# Substitutions in a minibinder against an Actinomycetes DUF3263 protein

The target is a DUF3263 domain-containing protein from Actinomycetes.

Target sequence: MPADLLADLLEFERAWLNDPRAGDGRKAQAIRETFGVNETRHYQRVVAAVTSREAWETDPVTTRALSEQLQARSRQRQ

Starting binder: FIEEARKKMEELLEKLRKTGDPSLIMEIMDVVIDTLDMTDDKKEIIEIFKIAVEIFKKIVKEFPEEIAAQLLLNYLEAKLEELENQ

Co-folded model of the target and the binder:
């Protein structure tokens, strides 16, 4: 993953991390406008990022928060 | 095209089983994403997500150390539930 894309993904996800509007379609629109991909492709990239050494070395606080949010989201829906 | 996607995912899963190469997890997800791009029909989208969930459940069970597979399964299950409740 290019280092610029990784940084952009982390910054984007950090900005939406606590935004209550993330679930009403506004984040999906912002993903398309910012990265030119659908939500599912974006999520694949986010998963690749939070499981990468580069993300943990570059911004460990954001990376940990995203990893925890992604895991917690599954438990809430079950 | 959905059954072709299922067969491709099953081929990649078998390759993952033989090699242990975790990059194949993302290749399987690439197939899911590419297949979703082929349709706007909600019933077909739901079917694609159901197949993806089946495949990723096997990956998570057989490769529990691969956190990426668990995170992708979590996403796939959440989206499937959302689609079925619309």

All structures and binding changes described here are computed predictions, and none has been checked by experiment.

## Design 1: Y75H

Binder Tyr75, on helix 4, hydrogen-bonds to target Thr40 and rests against Thr40 and Tyr43. Replacing it with histidine is computed to be neutral, so the starting binder remains the current lead. His75 makes the same contacts, which suggests that either polar ring can serve here.

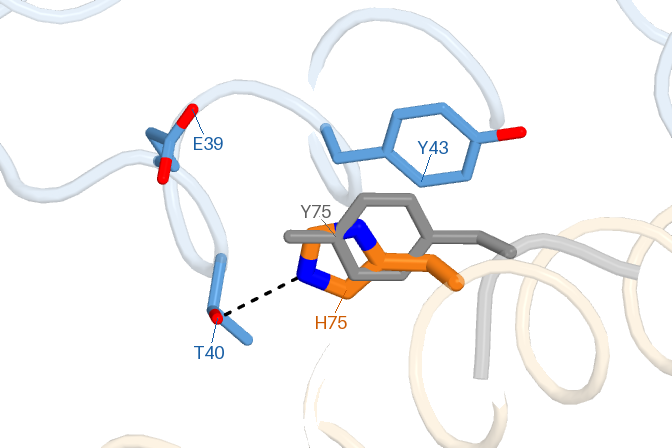
Y75H near target Glu39, Thr40 and Tyr43, with the old side chain in gray, the new one in orange and target residues in blue. Dashes in these pictures mark polar contacts in a single prediction; the discussion ignores those that don't recur across predictions.

## Design 2: A78Q

Ala78, also on binder helix 4, lies against target Arg77. Glutamine is computed to make no real difference and is not kept. The longer side chain finds no lasting partner, and binder Met26 loses its packing against target Gln44.

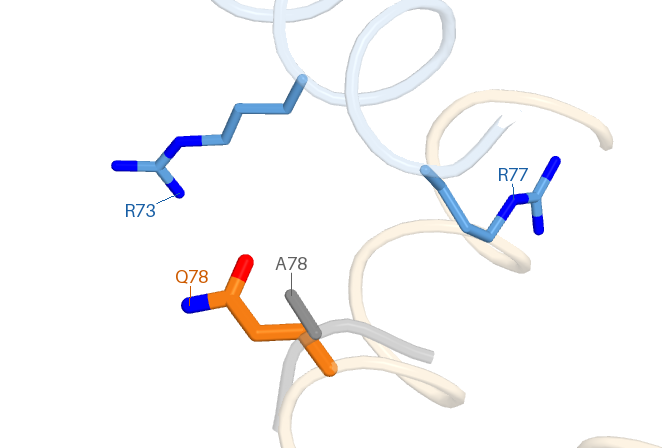
A78Q beside target Arg73 and Arg77.

## Design 3: F1M

Phe1 sits in a loop at the binder's N-terminus, with no stable target contact. Methionine is computed to be favorable, and this design becomes the current lead. Met1 does not engage the target either, so the contacts leave the gain unexplained.

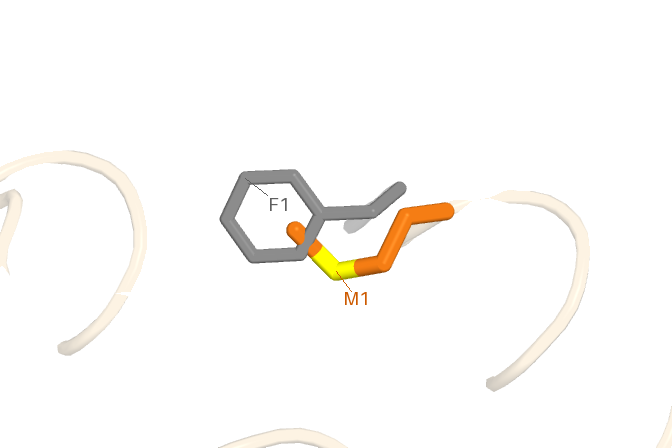
F1M, with no target residue near enough to draw.

## Design 4: L73Y

Binder Leu73 belongs to helix 4 but makes no consistent contact with the target. The change to tyrosine is computed to be neutral, and the lead stands. Tyr73 also stays out of the interface, which probably explains the indifference.

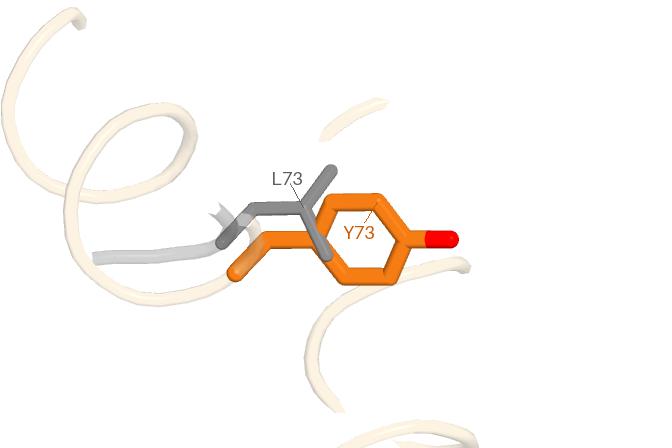
L73Y, with no target residue within drawing range.

## Design 5: I33Y/F49H

Ile33, on binder helix 2, nestles against target Thr40, Arg41 and Gln44, while Phe49 on helix 3 only grazes Thr40. The pair is computed to be strongly unfavorable and is dropped. No reliable binding arrangement emerges. Tyrosine may crowd the interface, or histidine may disturb the binder's own packing, but this design cannot separate the two.

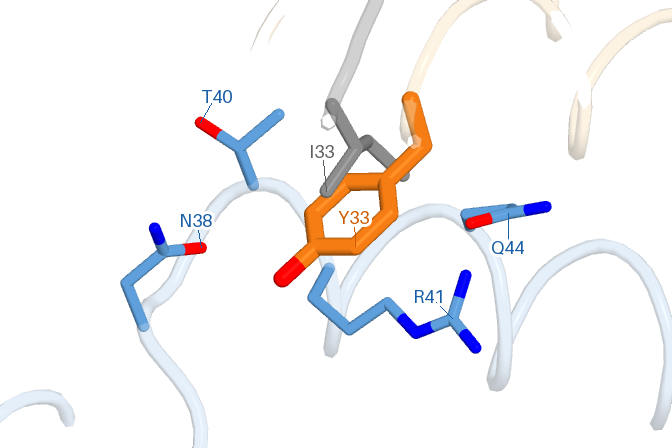
I33Y among target Asn38, Thr40, Arg41 and Gln44.

## Design 6: L71I/Y75K

On binder helix 4, Leu71 touches target Val47, Leu70 and Gln71, and Tyr75 engages target Thr40 and Tyr43. Together these substitutions are computed to be unfavorable, leaving the lead unchanged. Ile71 now meets target Tyr43 and Leu70. Lys75 keeps the Tyr43 contact and forms a salt bridge with target Glu39, which apparently does not make up for the packing and the Thr40 hydrogen bond that the pair gives up.

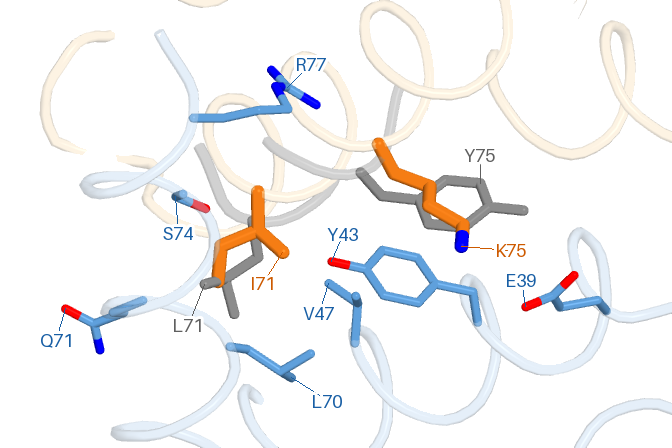
L71I/Y75K with target Glu39, Tyr43, Val47, Leu70 and Gln71.

## Design 7: I33W

Tryptophan replaces binder Ile33, the residue seated against target Thr40, Arg41 and Gln44. This is computed to be highly unfavorable and is discarded. The binder can no longer be placed with confidence, most likely because a large indole ring does not fit where helix 2 meets the target helix.

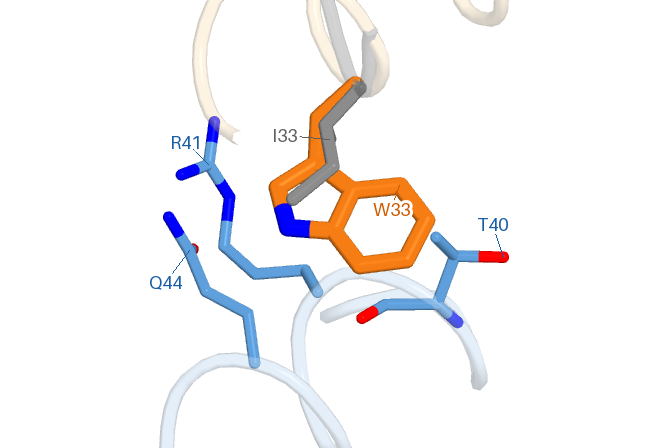
I33W overlaid on the earlier design's pose, with target Thr40, Arg41 and Gln44.

## Design 8: D30N

Asp30, on binder helix 2, forms a salt bridge with target Arg41 and a hydrogen bond with Gln44. Its amide counterpart is computed to be neutral, so aspartate stays. Asn30 hydrogen-bonds to both partners, suggesting that polar contact is enough here without the charge.

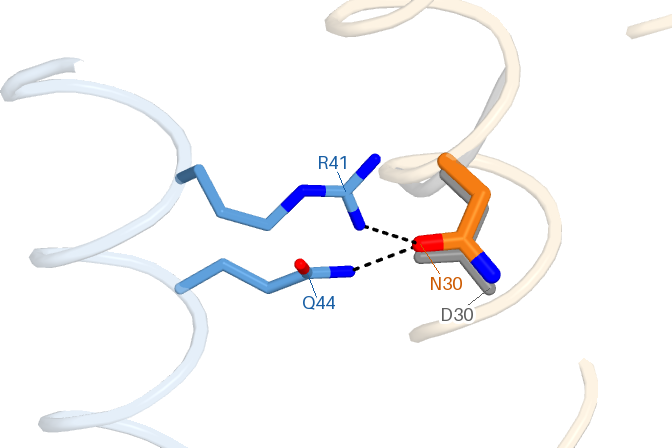
D30N next to target Arg41 and Gln44.

## Design 9: M26S/F49I

Met26, on binder helix 2, covers target Gln44, Val47 and Ala48 and has a backbone hydrogen bond to Gln44. Binder Phe49 brushes target Thr40. The combination is computed to be strongly unfavorable and is set aside. Ser26 scarcely reaches Gln44, and Ile49 has no stable target contact. Losing methionine's nonpolar coverage is a plausible cause, though F49I may contribute.

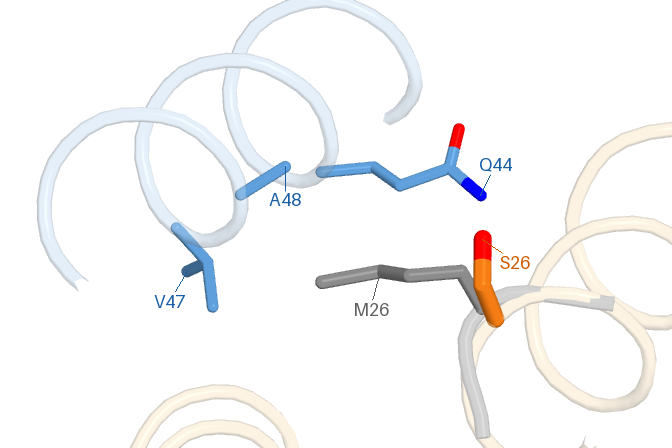
M26S facing target Gln44, Val47 and Ala48.

## Design 10: I33Y/L71H

These substitutions affect two binder helices, where Ile33 contacts target Thr40, Arg41 and Gln44, and Leu71 contacts target Val47, Leu70 and Gln71. The result is computed to be very unfavorable, and the lead holds. There is no dependable model of the complex. A bulky ring at 33 is again suspect, but polar histidine may also suit the Val47/Leu70 surface poorly.

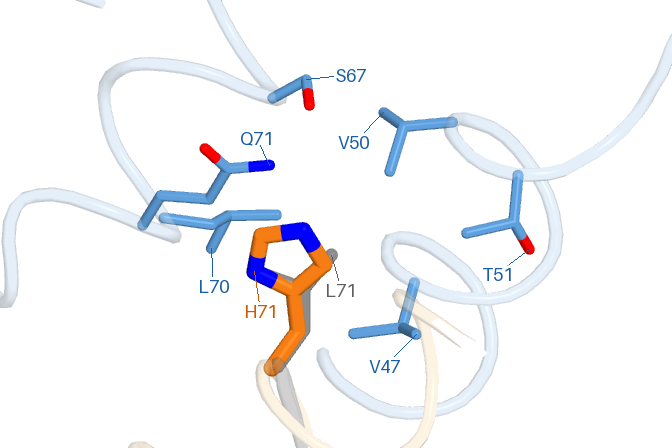
L71H overlaid on the earlier design's pose, with target Val47, Thr51, Leu70 and Gln71.

## Design 11: N74D/A78Q

On helix 4 of the current lead, Asn74 only skims target Leu70 and Gln71, and Ala78 has no persistent contact. The pair is computed to be favorable and joins F1M in the new lead. Asp74 hydrogen-bonds to and sits against target Ser74, while Gln78 lightly touches target Arg77. The hydrogen bond and a negative charge near that arginine may both help. A78Q was neutral in the starting binder, but without a test of N74D alone, the credit belongs to the pair.

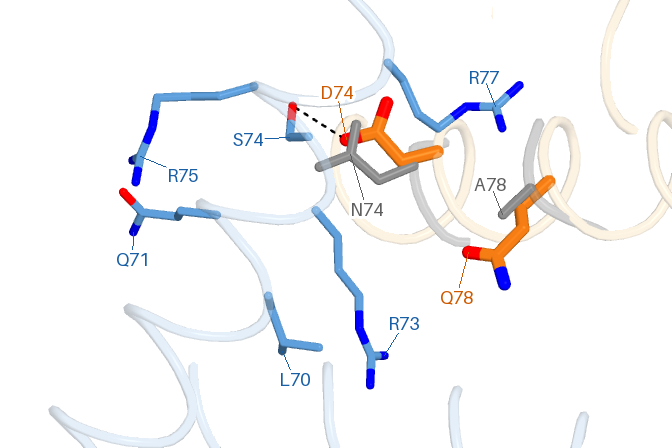
N74D/A78Q with target Leu70, Gln71, Ser74 and Arg77.

## Design 12: M26V/L72R

Binder Met26 lies across target Gln44, Val47 and Ala48, and Leu72 on binder helix 4 leans on target Tyr43 and Val47. Changing both is computed to be strongly unfavorable, so neither substitution is kept. The binder has no trustworthy placement. Both original residues cover Val47, where a shorter side chain, an added charge or both could spoil the hydrophobic fit.

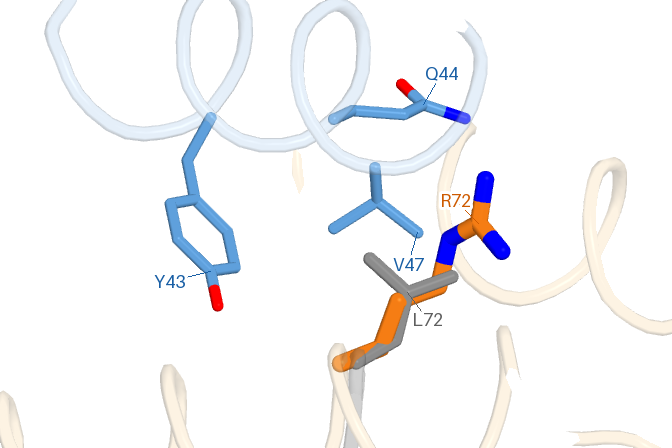
L72R near target Tyr43, Gln44 and Val47.

## Design 13: Y75H

This substitution returns in a lead carrying F1M/N74D/A78Q, where Tyr75 still hydrogen-bonds to target Thr40 and contacts Tyr43. Here it is computed to be favorable and is carried forward. His75 preserves those contacts while other binder residues adjust: Ile67 reaches target Thr51, Asp74 meets target Arg77, and Leu72 trades target Tyr43 for Gln44. The smaller ring may let helix 4 settle differently. Given the neutral result in design 1, the benefit seems to depend on the surrounding sequence.

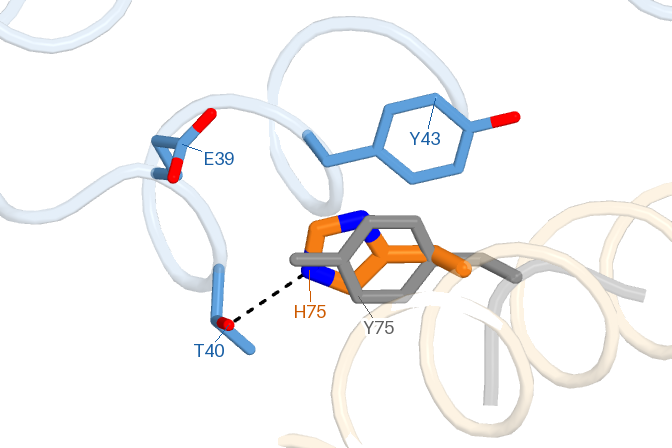
Y75H with target Glu39, Thr40 and Tyr43.

## Design 14: I33V

Valine trims one carbon from binder Ile33, which touches target Thr40, Arg41 and Gln44. The effect is computed to be neutral, and isoleucine stays. Val33 retains Thr40 and Arg41, but both it and binder Met26 stop packing against Gln44. Binder Leu36 reaches Thr40, and binder Asp37 takes over Asp30's salt bridge to Arg41, so gains may offset losses.

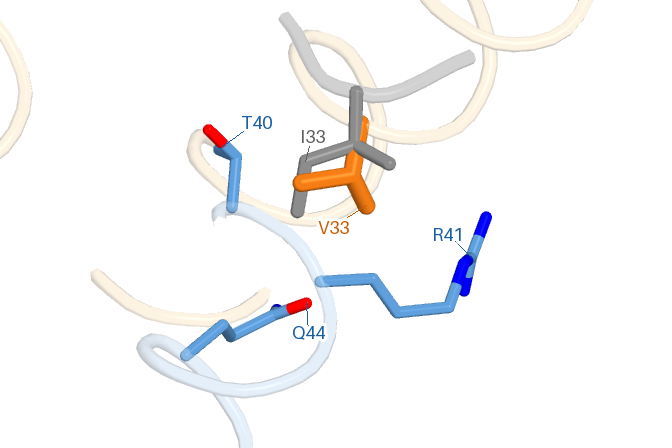
I33V against target Thr40, Arg41 and Gln44.

## Design 15: L71A

Binder Leu71 fits against target Val47, Leu70 and Gln71, with a backbone hydrogen bond to Tyr43. Cutting it back to alanine is computed to be unfavorable, and the lead keeps leucine. Ala71 touches only Val47, so leucine's length probably matters for spanning the two target helices.

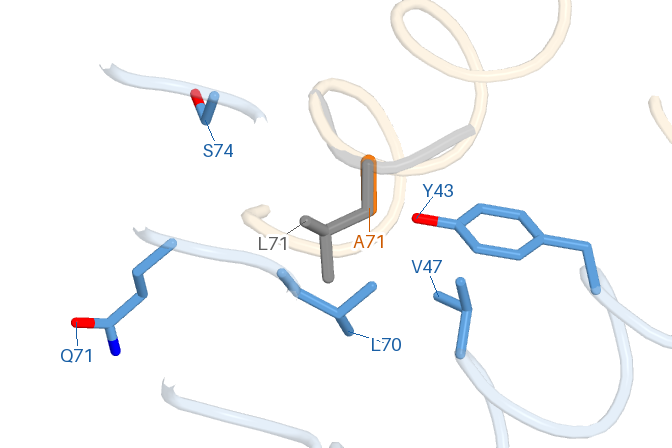
L71A among target Tyr43, Val47, Leu70 and Gln71.

## Design 16: A68T/L72E

On binder helix 4, Ala68 just reaches target Val47 and Thr51, while Leu72 presses against target Gln44 and Val47. This design is computed to be highly unfavorable and goes no further. Thr68 contacts Val47, but Glu72 only grazes Tyr43, Gln44 and Val47. As in design 12, a charge at 72 beside a nonpolar surface is a likely problem, though neither design isolates it.

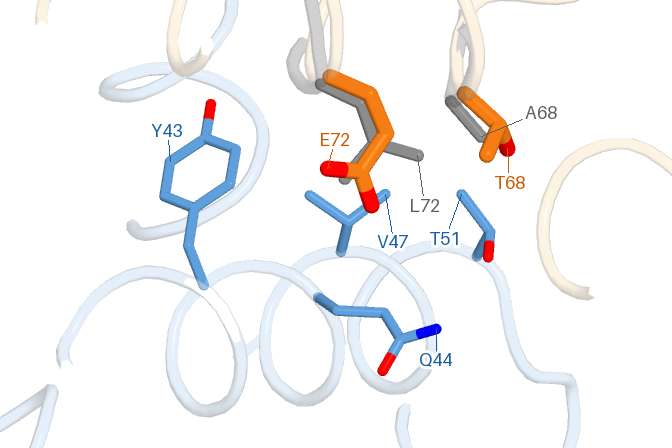
A68T/L72E with target Tyr43, Gln44, Val47 and Thr51.

## Design 17: I33V/Q78E

Binder Ile33 sits on target Thr40, Arg41 and Gln44, and binder Gln78 makes glancing contact with target Arg77. The pair is computed to be neutral and is not adopted. Helix 2 contacts rearrange as in design 14. New salt bridges join binder Glu78 to target Arg73 and binder Glu77 to target Arg77, but they seem to add little, perhaps because water competes for these charges.

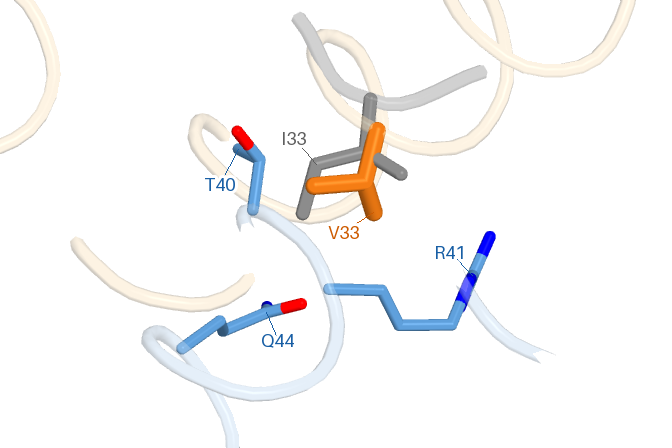
I33V beside target Thr40, Arg41 and Gln44.

## Design 18: D37N

Asp37, on binder helix 2, hydrogen-bonds to target Asn38. Asparagine is computed to be neutral, leaving the lead as it is. Asn37 keeps the bond, which apparently needs no charge.

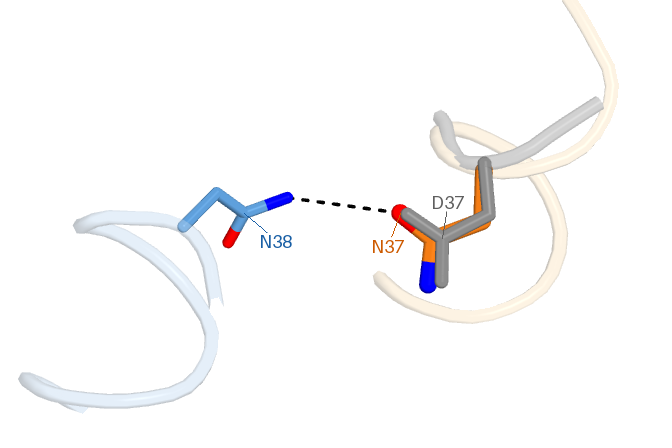
D37N next to target Asn38.

## The final design: F1M/N74D/Y75H/A78Q

Design 13 is the best overall. Relative to the start it is computed to be strongly favorable, and its interface is predicted with confidence.

Final binder: MIEEARKKMEELLEKLRKTGDPSLIMEIMDVVIDTLDMTDDKKEIIEIFKIAVEIFKKIVKEFPEEIAAQLLLDHLEQKLEELENQ

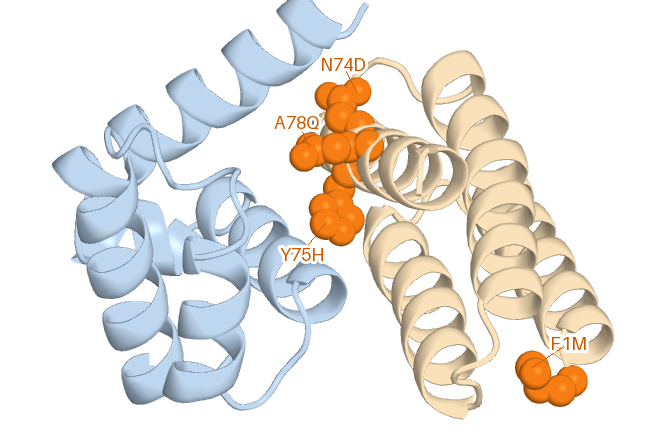
The final complex, with the target in pale blue, the binder in pale orange and the side chains that differ from the start as orange spheres.

## What this target wants from a binder

The predictions favor a hydrophobic center built from binder helices 2 and 4. Met26, Leu71 and Leu72 surround target Val47 and appear to need sizable nonpolar side chains. The evidence is direct for Leu71, whereas designs that shorten 26 or charge 72 fare badly alongside a second substitution. Binder position 33 favors compact isoleucine or valine against target Thr40 and Arg41, and large aromatic rings there are best avoided.

Around that center, the predictions favor hydrogen-bonding partners. Binder position 75 suits a polar ring facing target Thr40 and Tyr43, with histidine preferred in the later sequence. Binder Asp74, introduced with Gln78, engages target Ser74. Positions 30 and 37 each accept aspartate or asparagine.

In the final model, binder Asp30 and Asp34 also pair with target Arg41, Lys79 with target Glu39, and Glu81 with target Arg77. The designs that add salt bridges show no predicted gain, however, so avoid trading nonpolar packing for extra charge pairs.